# Nanobody variants against the FDX-ACB domain of phenylalanine–tRNA ligase

The target was the FDX-ACB domain of the phenylalanine–tRNA ligase beta subunit from Neisseria meningitidis serogroup A / serotype 4A.

Target sequence: SKFQPVRRDLAFVMPEAMSHDDLLLVLKGAANKLVQEISVFDVYRGMGLPEGMKSVAVKVILQDMENTLTDEAVEPLIGKLIGAATAAGARLR

Starting nanobody, numbered sequentially along the chain: QVQLQESGGGLVQPGGSLRLSCAASGSISSDYIVGWYRQPPGKQREWVATINDEGKTAYADSVKGRFAISRDNAKNTVYLQMNDLKPEDTAVYYCNAFNLRENSWGQGTQVTVSS

Co-folded model of the target and the binder:
């Protein structure tokens, strides 16, 4: 294959009442064409979190079909995704 | 732990407007994310809108373009301006404030949208 995808994992702390679909919708709205997949792959509830909170782990799969992905292309996009999630009431862990 | 109190709910006709307030007992100006959630009759509490510590906002699709969240850090108060209200907006509205150390909820204010 010509160009390998890149995976980034992010963990967000949010109230239980915020659904995973709400989070995914917000992230997808901030994504650009490099994002091939955004999905939840783990949820943690327990020690280290305030009562009623959860930590939601999200994987982001990035791929450019025409070029090798560089950090200069990836980092601003990841920052934009983090900003969208924190605006929606999730806090990066 | 910060204490939160909602106000501004009431009965309104479809198409009407209400402004909800969430007053905090202490400063929420740094590291708190503040949001509005609602619980429609017979349903679970659902996310409505959030404003983070940098003032950035986000909304559930069902309320985008109709609701606006804002905060006044000097007054430790967060607002939800609700316009073009619909019967499906009928719910108890709750204010939430959280950071990585604490998670606080208000007691709720009833909004009823009915002819």
């Amino acid at each position: 294959s010509k160009f390998q995808p890149v995976r980034r994992d992010l963990a967000f702390v949010m109230p239980e009442a915020m659904s995973h679909d709400d989070l995914l919708l917000v992230l997808k709205g901030a994504a650009n064409k490099l994002v091939q997949e955004i999905s939840v792959f783990d949820v943690y509830r327990g020690m280290g979190l305030p009562e009623g909170m959860k930590s939601v782990a999200v994987k982001v799969i990035l791929q450019d079909m025409e070029n090798t992905l560089t950090d200069e292309a990836v980092e601003p996009l990841i920052g934009k995704l983090i900003g969208a999630a924190t605006a929606a009431g999730a806090r990066l862990r | 732990q910060v204490q939160l109190q909602e106000s501004g709910g009431g009965l309104v006709q479809p198409g009407g407007s209400l402004r909800l307030s969430c007053a905090a007992s202490g400063s929420i100006s740094s590291d708190y994310i503040v949001g509005w959630y609602r619980q429609p009759p017979g349903k679970q509490r659902e996310w409505v809108a959030t404003i983070n510590d940098e003032g950035k906002t986000a909304y559930a699709d069902s309320v985008k373009g109709r609701f606006a969240i804002s905060r006044d850090n000097a007054k430790n108060t967060v607002y939800l301006q609700m316009n073009d209200l619909k019967p499906e907006d009928t719910a108890v509205y709750y204010c939430n404030a959280f950071n990585l150390r604490e998670n606080s909820w208000g007691q709720g204010t009833q909004v009823t949208v009915s002819s």

All structures and outcomes here were predicted by a model, and none was measured.

## CDR1 and CDR2

The first variant carried Tyr32→Phe in CDR1, where the tyrosine only grazed target Arg91. Predicted affinity was essentially unchanged, and the starting design remained the baseline. Phenylalanine made the same glancing contact, suggesting that the hydroxyl contributed little.

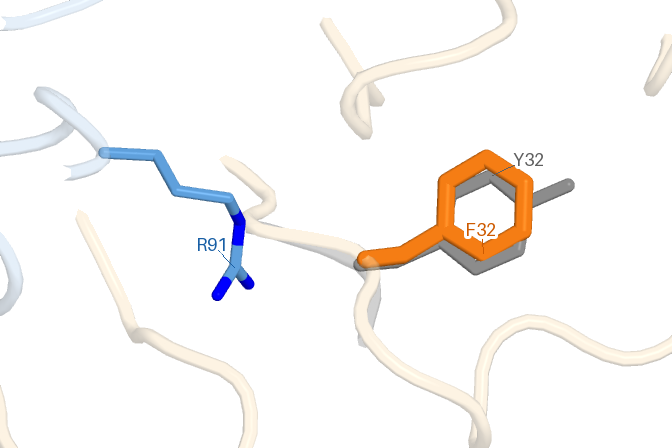
Tyr32→Phe beside target Arg91, with the old side chain in gray, the new one in orange and the target in blue. Only one of the repeated predictions is pictured each time, with dashes for its possible hydrogen bonds; a bond that most other predictions lack is treated as absent in the text.

Tyr32→Arg put a positive charge in place of the same ring at the edge of target Arg91. Predicted affinity increased, and this variant became the baseline. The new arginine had no consistent contact with the target, so direct interactions did not explain the gain.

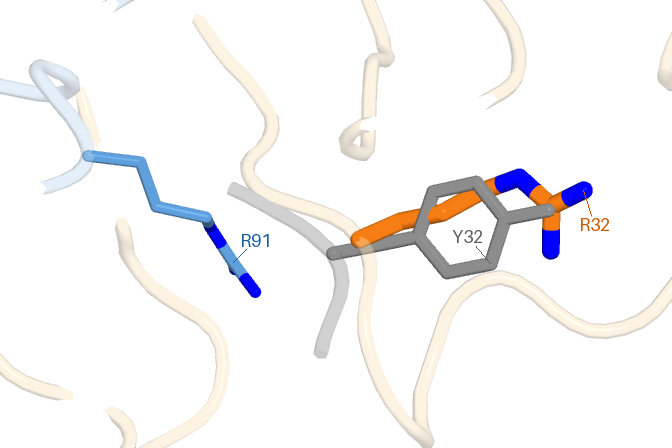
Tyr32→Arg, shown with target Arg91.

In CDR2, Asn52→Lys replaced an amide that hydrogen-bonded to the backbone of target Thr86 and rested against Thr86 and Ala87. By the model, the variant was far less likely to bind, and it was dropped. It could not be placed reliably on the target. The long, charged lysine probably could not reproduce the close polar fit of asparagine.

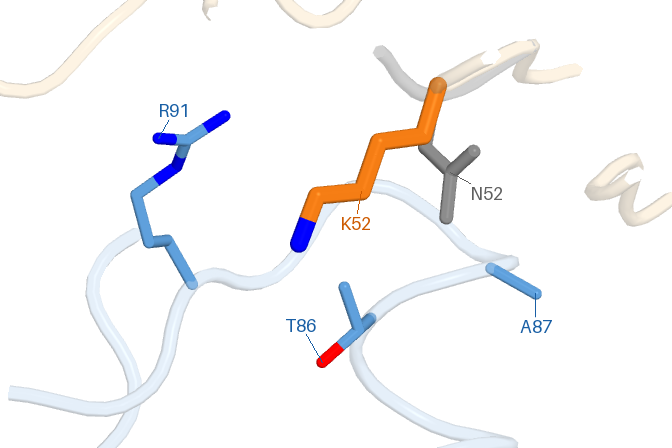
Asn52→Lys overlaid on the baseline pose, near target Thr86, Ala87 and Arg91.

Ile33→Glu introduced an acid in CDR1, where isoleucine lay against target Gly89 and Arg91. Predicted affinity decreased sharply, so isoleucine stayed. The model again found no dependable binding orientation. Although glutamate can pair with arginine, losing a nonpolar contact and partly burying a charge may have cost more than any such pairing offered.

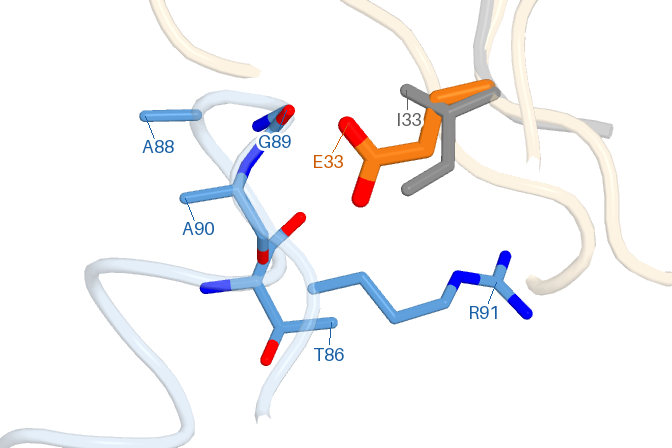
Ile33→Glu overlaid on the baseline pose, near target Gly89, Ala90 and Arg91.

Ala58→Ile enlarged a CDR2 residue that touched target Ala87 and Ala88 at the end of a helix. The variant had much lower predicted affinity and was set aside. Isoleucine kept both contacts and also reached target Val26. The branched side chain may have crowded a space better suited to a methyl group.

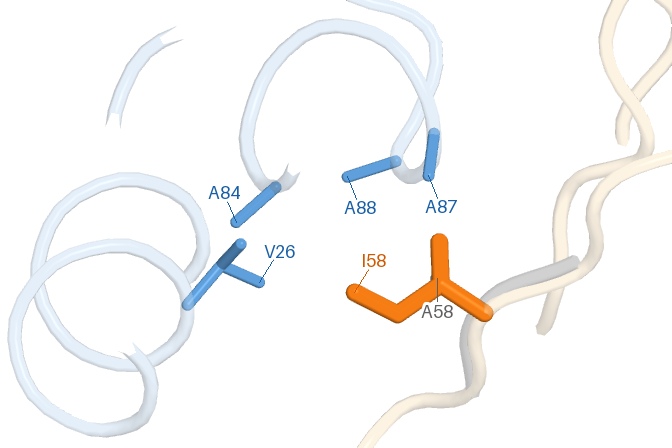
Ala58→Ile among target Val26, Ala84, Ala87 and Ala88.

## CDR3 near target Pro15 and the Pro50 loop

Glu102→Val removed a charge from CDR3 at a residue that just brushed target Pro50. Predicted affinity fell steeply, and the baseline was kept. Valine brushed the same proline, while binder Lys56 lost its contact with target Ala87. These small changes did not account for so large a decrease.

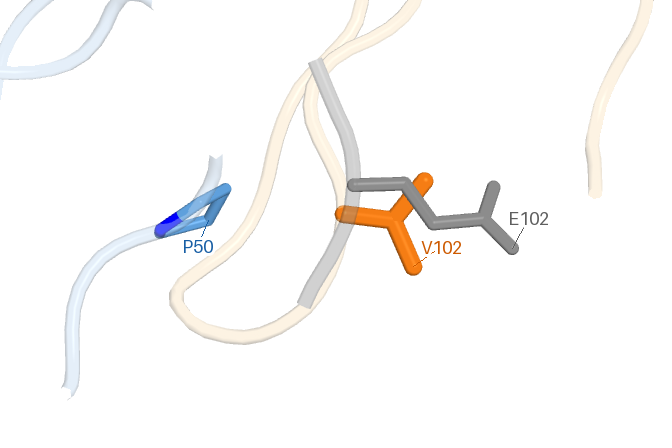
Glu102→Val next to target Pro50.

Asn96→Thr altered a residue at the base of CDR3 that had only marginal contact with target Pro15. Predicted affinity was lower, so the mutation was not kept. Threonine made no persistent target contact. Elsewhere, binder Trp47 gained target Met18 and binder Lys56 lost target Ala87. The effect was probably indirect, perhaps through the way this position supported the loop.

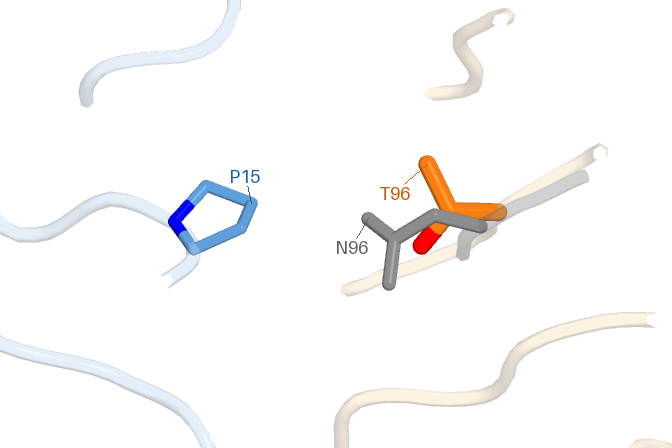
Asn96→Thr near target Pro15.

Asn103→Tyr exchanged a residue that hydrogen-bonded to the backbone of target Glu51 and leaned on target Met53. The model rated this variant much less likely to bind, and asparagine was retained. Tyrosine lay across target Glu51, Gly52 and Met53 without the hydrogen bond, and binder Lys56 again left target Ala87. Broader contact apparently could not replace a well-placed polar interaction.

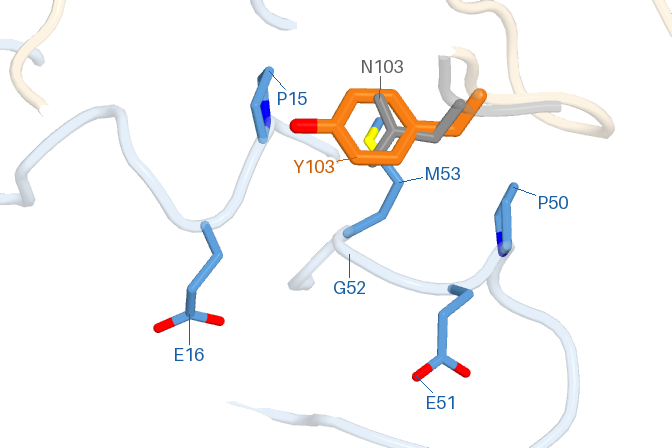
Asn103→Tyr with target Pro50, Glu51, Gly52 and Met53.

## CDR2 at the helix end and target Arg91

Thr50→Ile replaced a side chain that hydrogen-bonded to the backbone of target Ala88 and sat against Ala88 and Gly89. A large decrease in predicted affinity followed, leaving the baseline in place. Isoleucine held no stable target contact, binder Tyr37 lost target Met18, and binder Asn52 lost target Ala87. A larger group with no hydroxyl may have pushed this face away from the helix end.

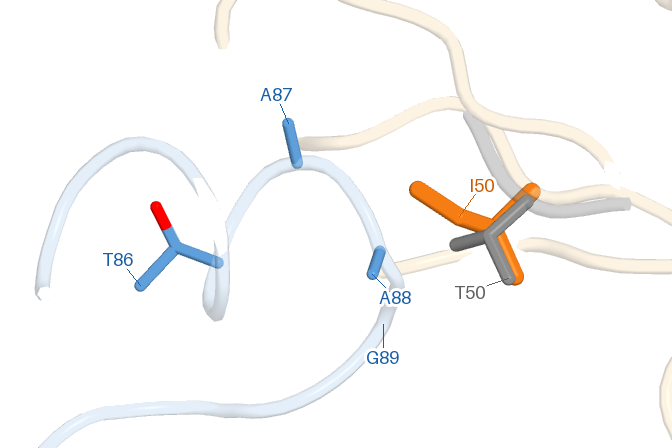
Thr50→Ile beside target residues Thr86 to Gly89.

Asp53→Glu lengthened the acid that formed a salt bridge with target Arg91. Predicted affinity held about level, and aspartate stayed. Glutamate preserved the bridge, suggesting that either length could deliver the charge. Binder Lys56 lost target Ala87 here too, so that loss alone was unlikely to explain the earlier decreases.

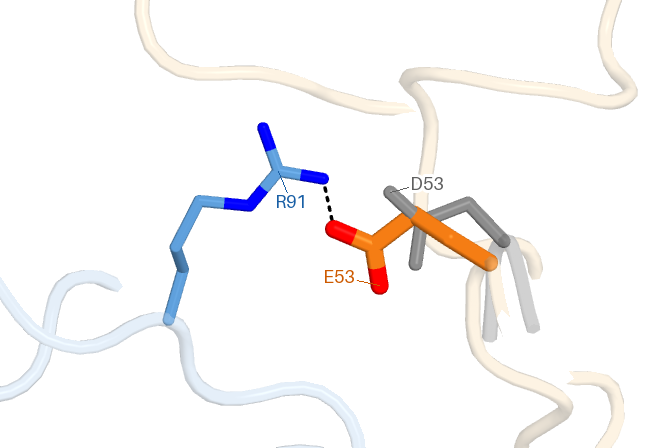
Asp53→Glu with target Arg91.

Thr50→Ala trimmed the threonine that touched target Ala88 and Gly89, removing the hydroxyl bonded to the Ala88 backbone. By the model, the variant was about as likely to bind as the baseline, which was kept. Alanine still touched Ala88, and binder Trp47 now hydrogen-bonded to that residue's backbone. The small side chain seemed to let a neighbor take over the polar role.

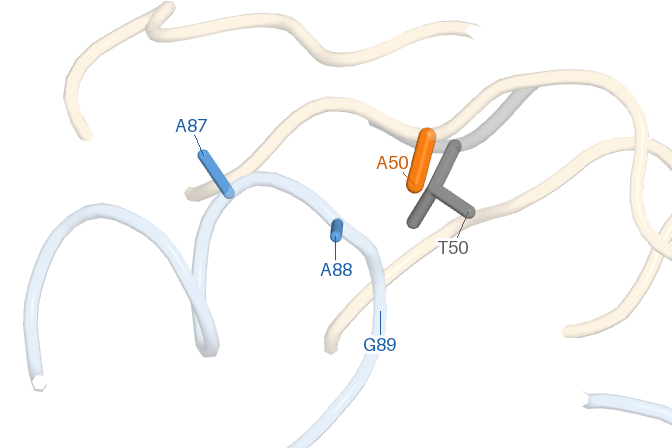
Thr50→Ala near target Ala87, Ala88 and Gly89.

Thr50→Val kept the shape of threonine but put a methyl in place of the hydroxyl bonded to target Ala88. Predicted affinity was far lower, and the variant was discarded. Valine touched target Ala88 and Gly89, but no substitute hydrogen bond appeared, and binder Tyr37 lost target Met18. Together, the variants at this position suggested that the target backbone needed a polar partner, which valine and isoleucine neither supplied nor left room for.

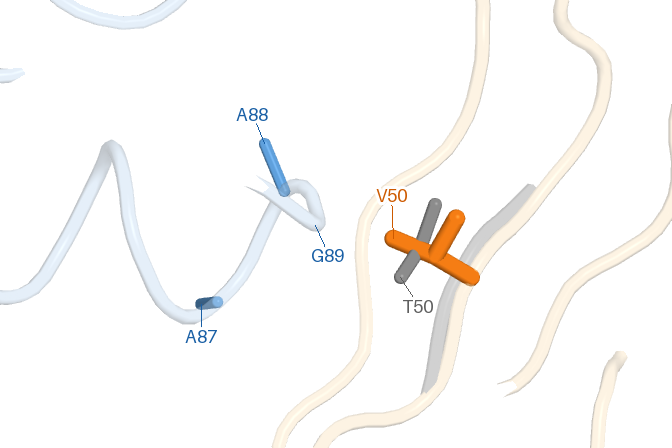
Thr50→Val near target Ala87, Ala88 and Gly89.

## CDR3 over the target's strands

Leu100→Trp placed a large aromatic ring where leucine contacted target Val13 and Arg91. Predicted affinity was higher, and the mutation joined Arg32 in the baseline. Tryptophan kept both partners, although binder Phe98 lost target Gly89. The flat indole probably covered the valine and the arginine side chain more fully.

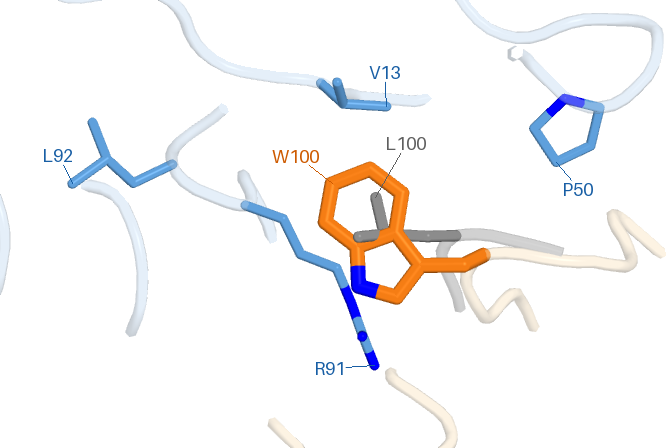
Leu100→Trp among target Val13, Pro50, Arg91 and Leu92.

Phe98→Trp enlarged the nearby ring, which rested on target Pro15, Met53 and Arg91. The model judged the variant more likely to bind, and it became the baseline. Tryptophan retained those contacts and extended to target Val13. Its wider surface plausibly made a better match to this largely nonpolar patch.

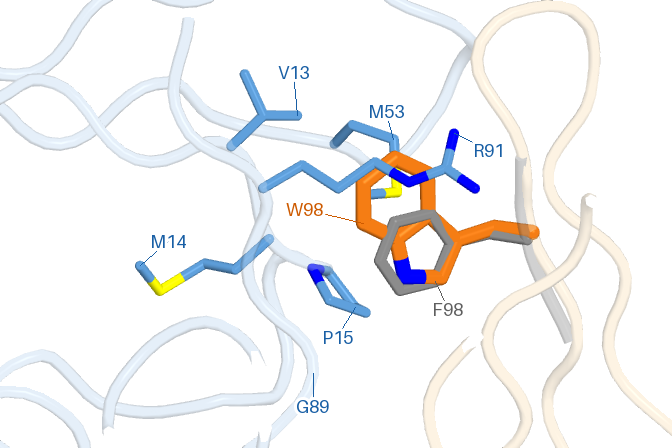
Phe98→Trp with target Val13, Pro15, Met53 and Arg91.

## Around target Thr86, Gly89 and Pro15

Asn52→Met removed the CDR2 amide that, in this baseline, hydrogen-bonded to the backbone of target Thr86. Predicted affinity decreased greatly, so asparagine remained. Methionine lay against target Thr86 and Ala87 without that bond. Binder Asp53 also lost its salt bridge to target Arg91, and binder Trp105 lost target Ala17. As with lysine, a long side chain seemed unable to stand in for a short polar anchor.

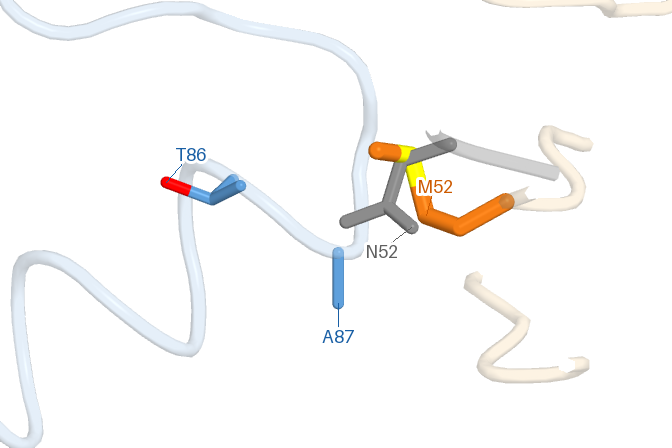
Asn52→Met beside target Thr86 and Ala87.

Ile33→Leu moved the branch point of the CDR1 side chain lying on target Gly89 and Arg91. The result was lower predicted affinity, and the baseline stood. Leucine kept both contacts and added target Ala90. Binder Asn52 gained target Ala87 but lost its hydrogen bond to target Thr86, and the bridge from binder Asp53 to target Arg91 disappeared. Isoleucine's shape, as well as its nonpolar character, may have helped to align those polar contacts.

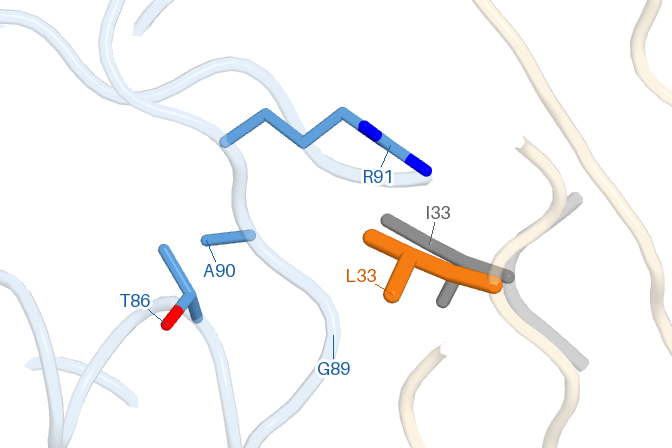
Ile33→Leu with target Thr86, Gly89, Ala90 and Arg91.

Asn96→Ile put a nonpolar group at the base of CDR3, where asparagine lightly touched target Pro15. This variant was far less likely to bind, by the model, and was not adopted. Isoleucine also only skimmed Pro15. Binder Ala58 gained target Ala87 and binder Trp98 gained target Gly89, while binder Tyr37 and Lys56 lost target Pro15 and Ala87, respectively. Both isoleucine and threonine branch close to the backbone, which may have disturbed the seating of the loop.

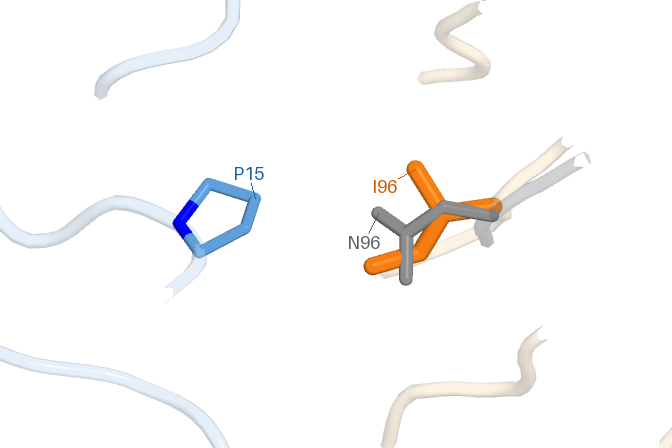
Asn96→Ile near target Pro15.

## The whole interface

The best design carried Tyr32→Arg/Phe98→Trp/Leu100→Trp, and its predicted affinity was far higher than that of the starting nanobody. Its interface was modelled with confidence.

Final sequence: QVQLQESGGGLVQPGGSLRLSCAASGSISSDRIVGWYRQPPGKQREWVATINDEGKTAYADSVKGRFAISRDNAKNTVYLQMNDLKPEDTAVYYCNAWNWRENSWGQGTQVTVSS

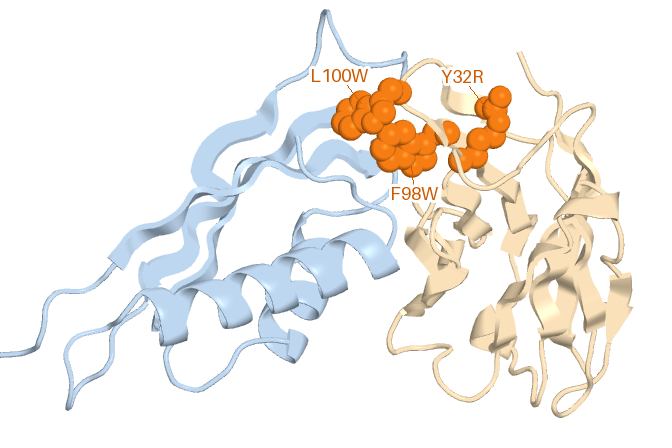
The final complex, with the target in pale blue, the binder in pale orange and the mutated side chains as orange spheres.

The predictions favored large aromatic residues at binder positions 98 and 100, together covering target Val13, Pro15, Met53 and Arg91. Arginine was also favored at binder position 32, for reasons the contacts did not reveal. Framework residues Tyr37, Arg45, Trp47 and Trp105 covered the surface around target Ala17 and Met18, but they were never varied.

Around that nonpolar patch, the model preferred short polar side chains that met the target backbone: binder Asn52 at target Thr86, binder Asn103 at target Glu51, and binder Thr50 at target Ala88. Alanine was tolerated at position 50, apparently because binder Trp47 supplied the bond. Either acid at binder position 53 paired with target Arg91.

Elsewhere on the binder, the predictions favored keeping Ile33, a small Ala58, Asn96 and Glu102. They argued against a charge or altered branching at 33, branched nonpolar groups at 50 and 58, threonine or isoleucine at 96, and valine at 102. They also disfavored trading the backbone hydrogen bonds at 52 and 103 for bulkier side chains, even when those touched more of the target.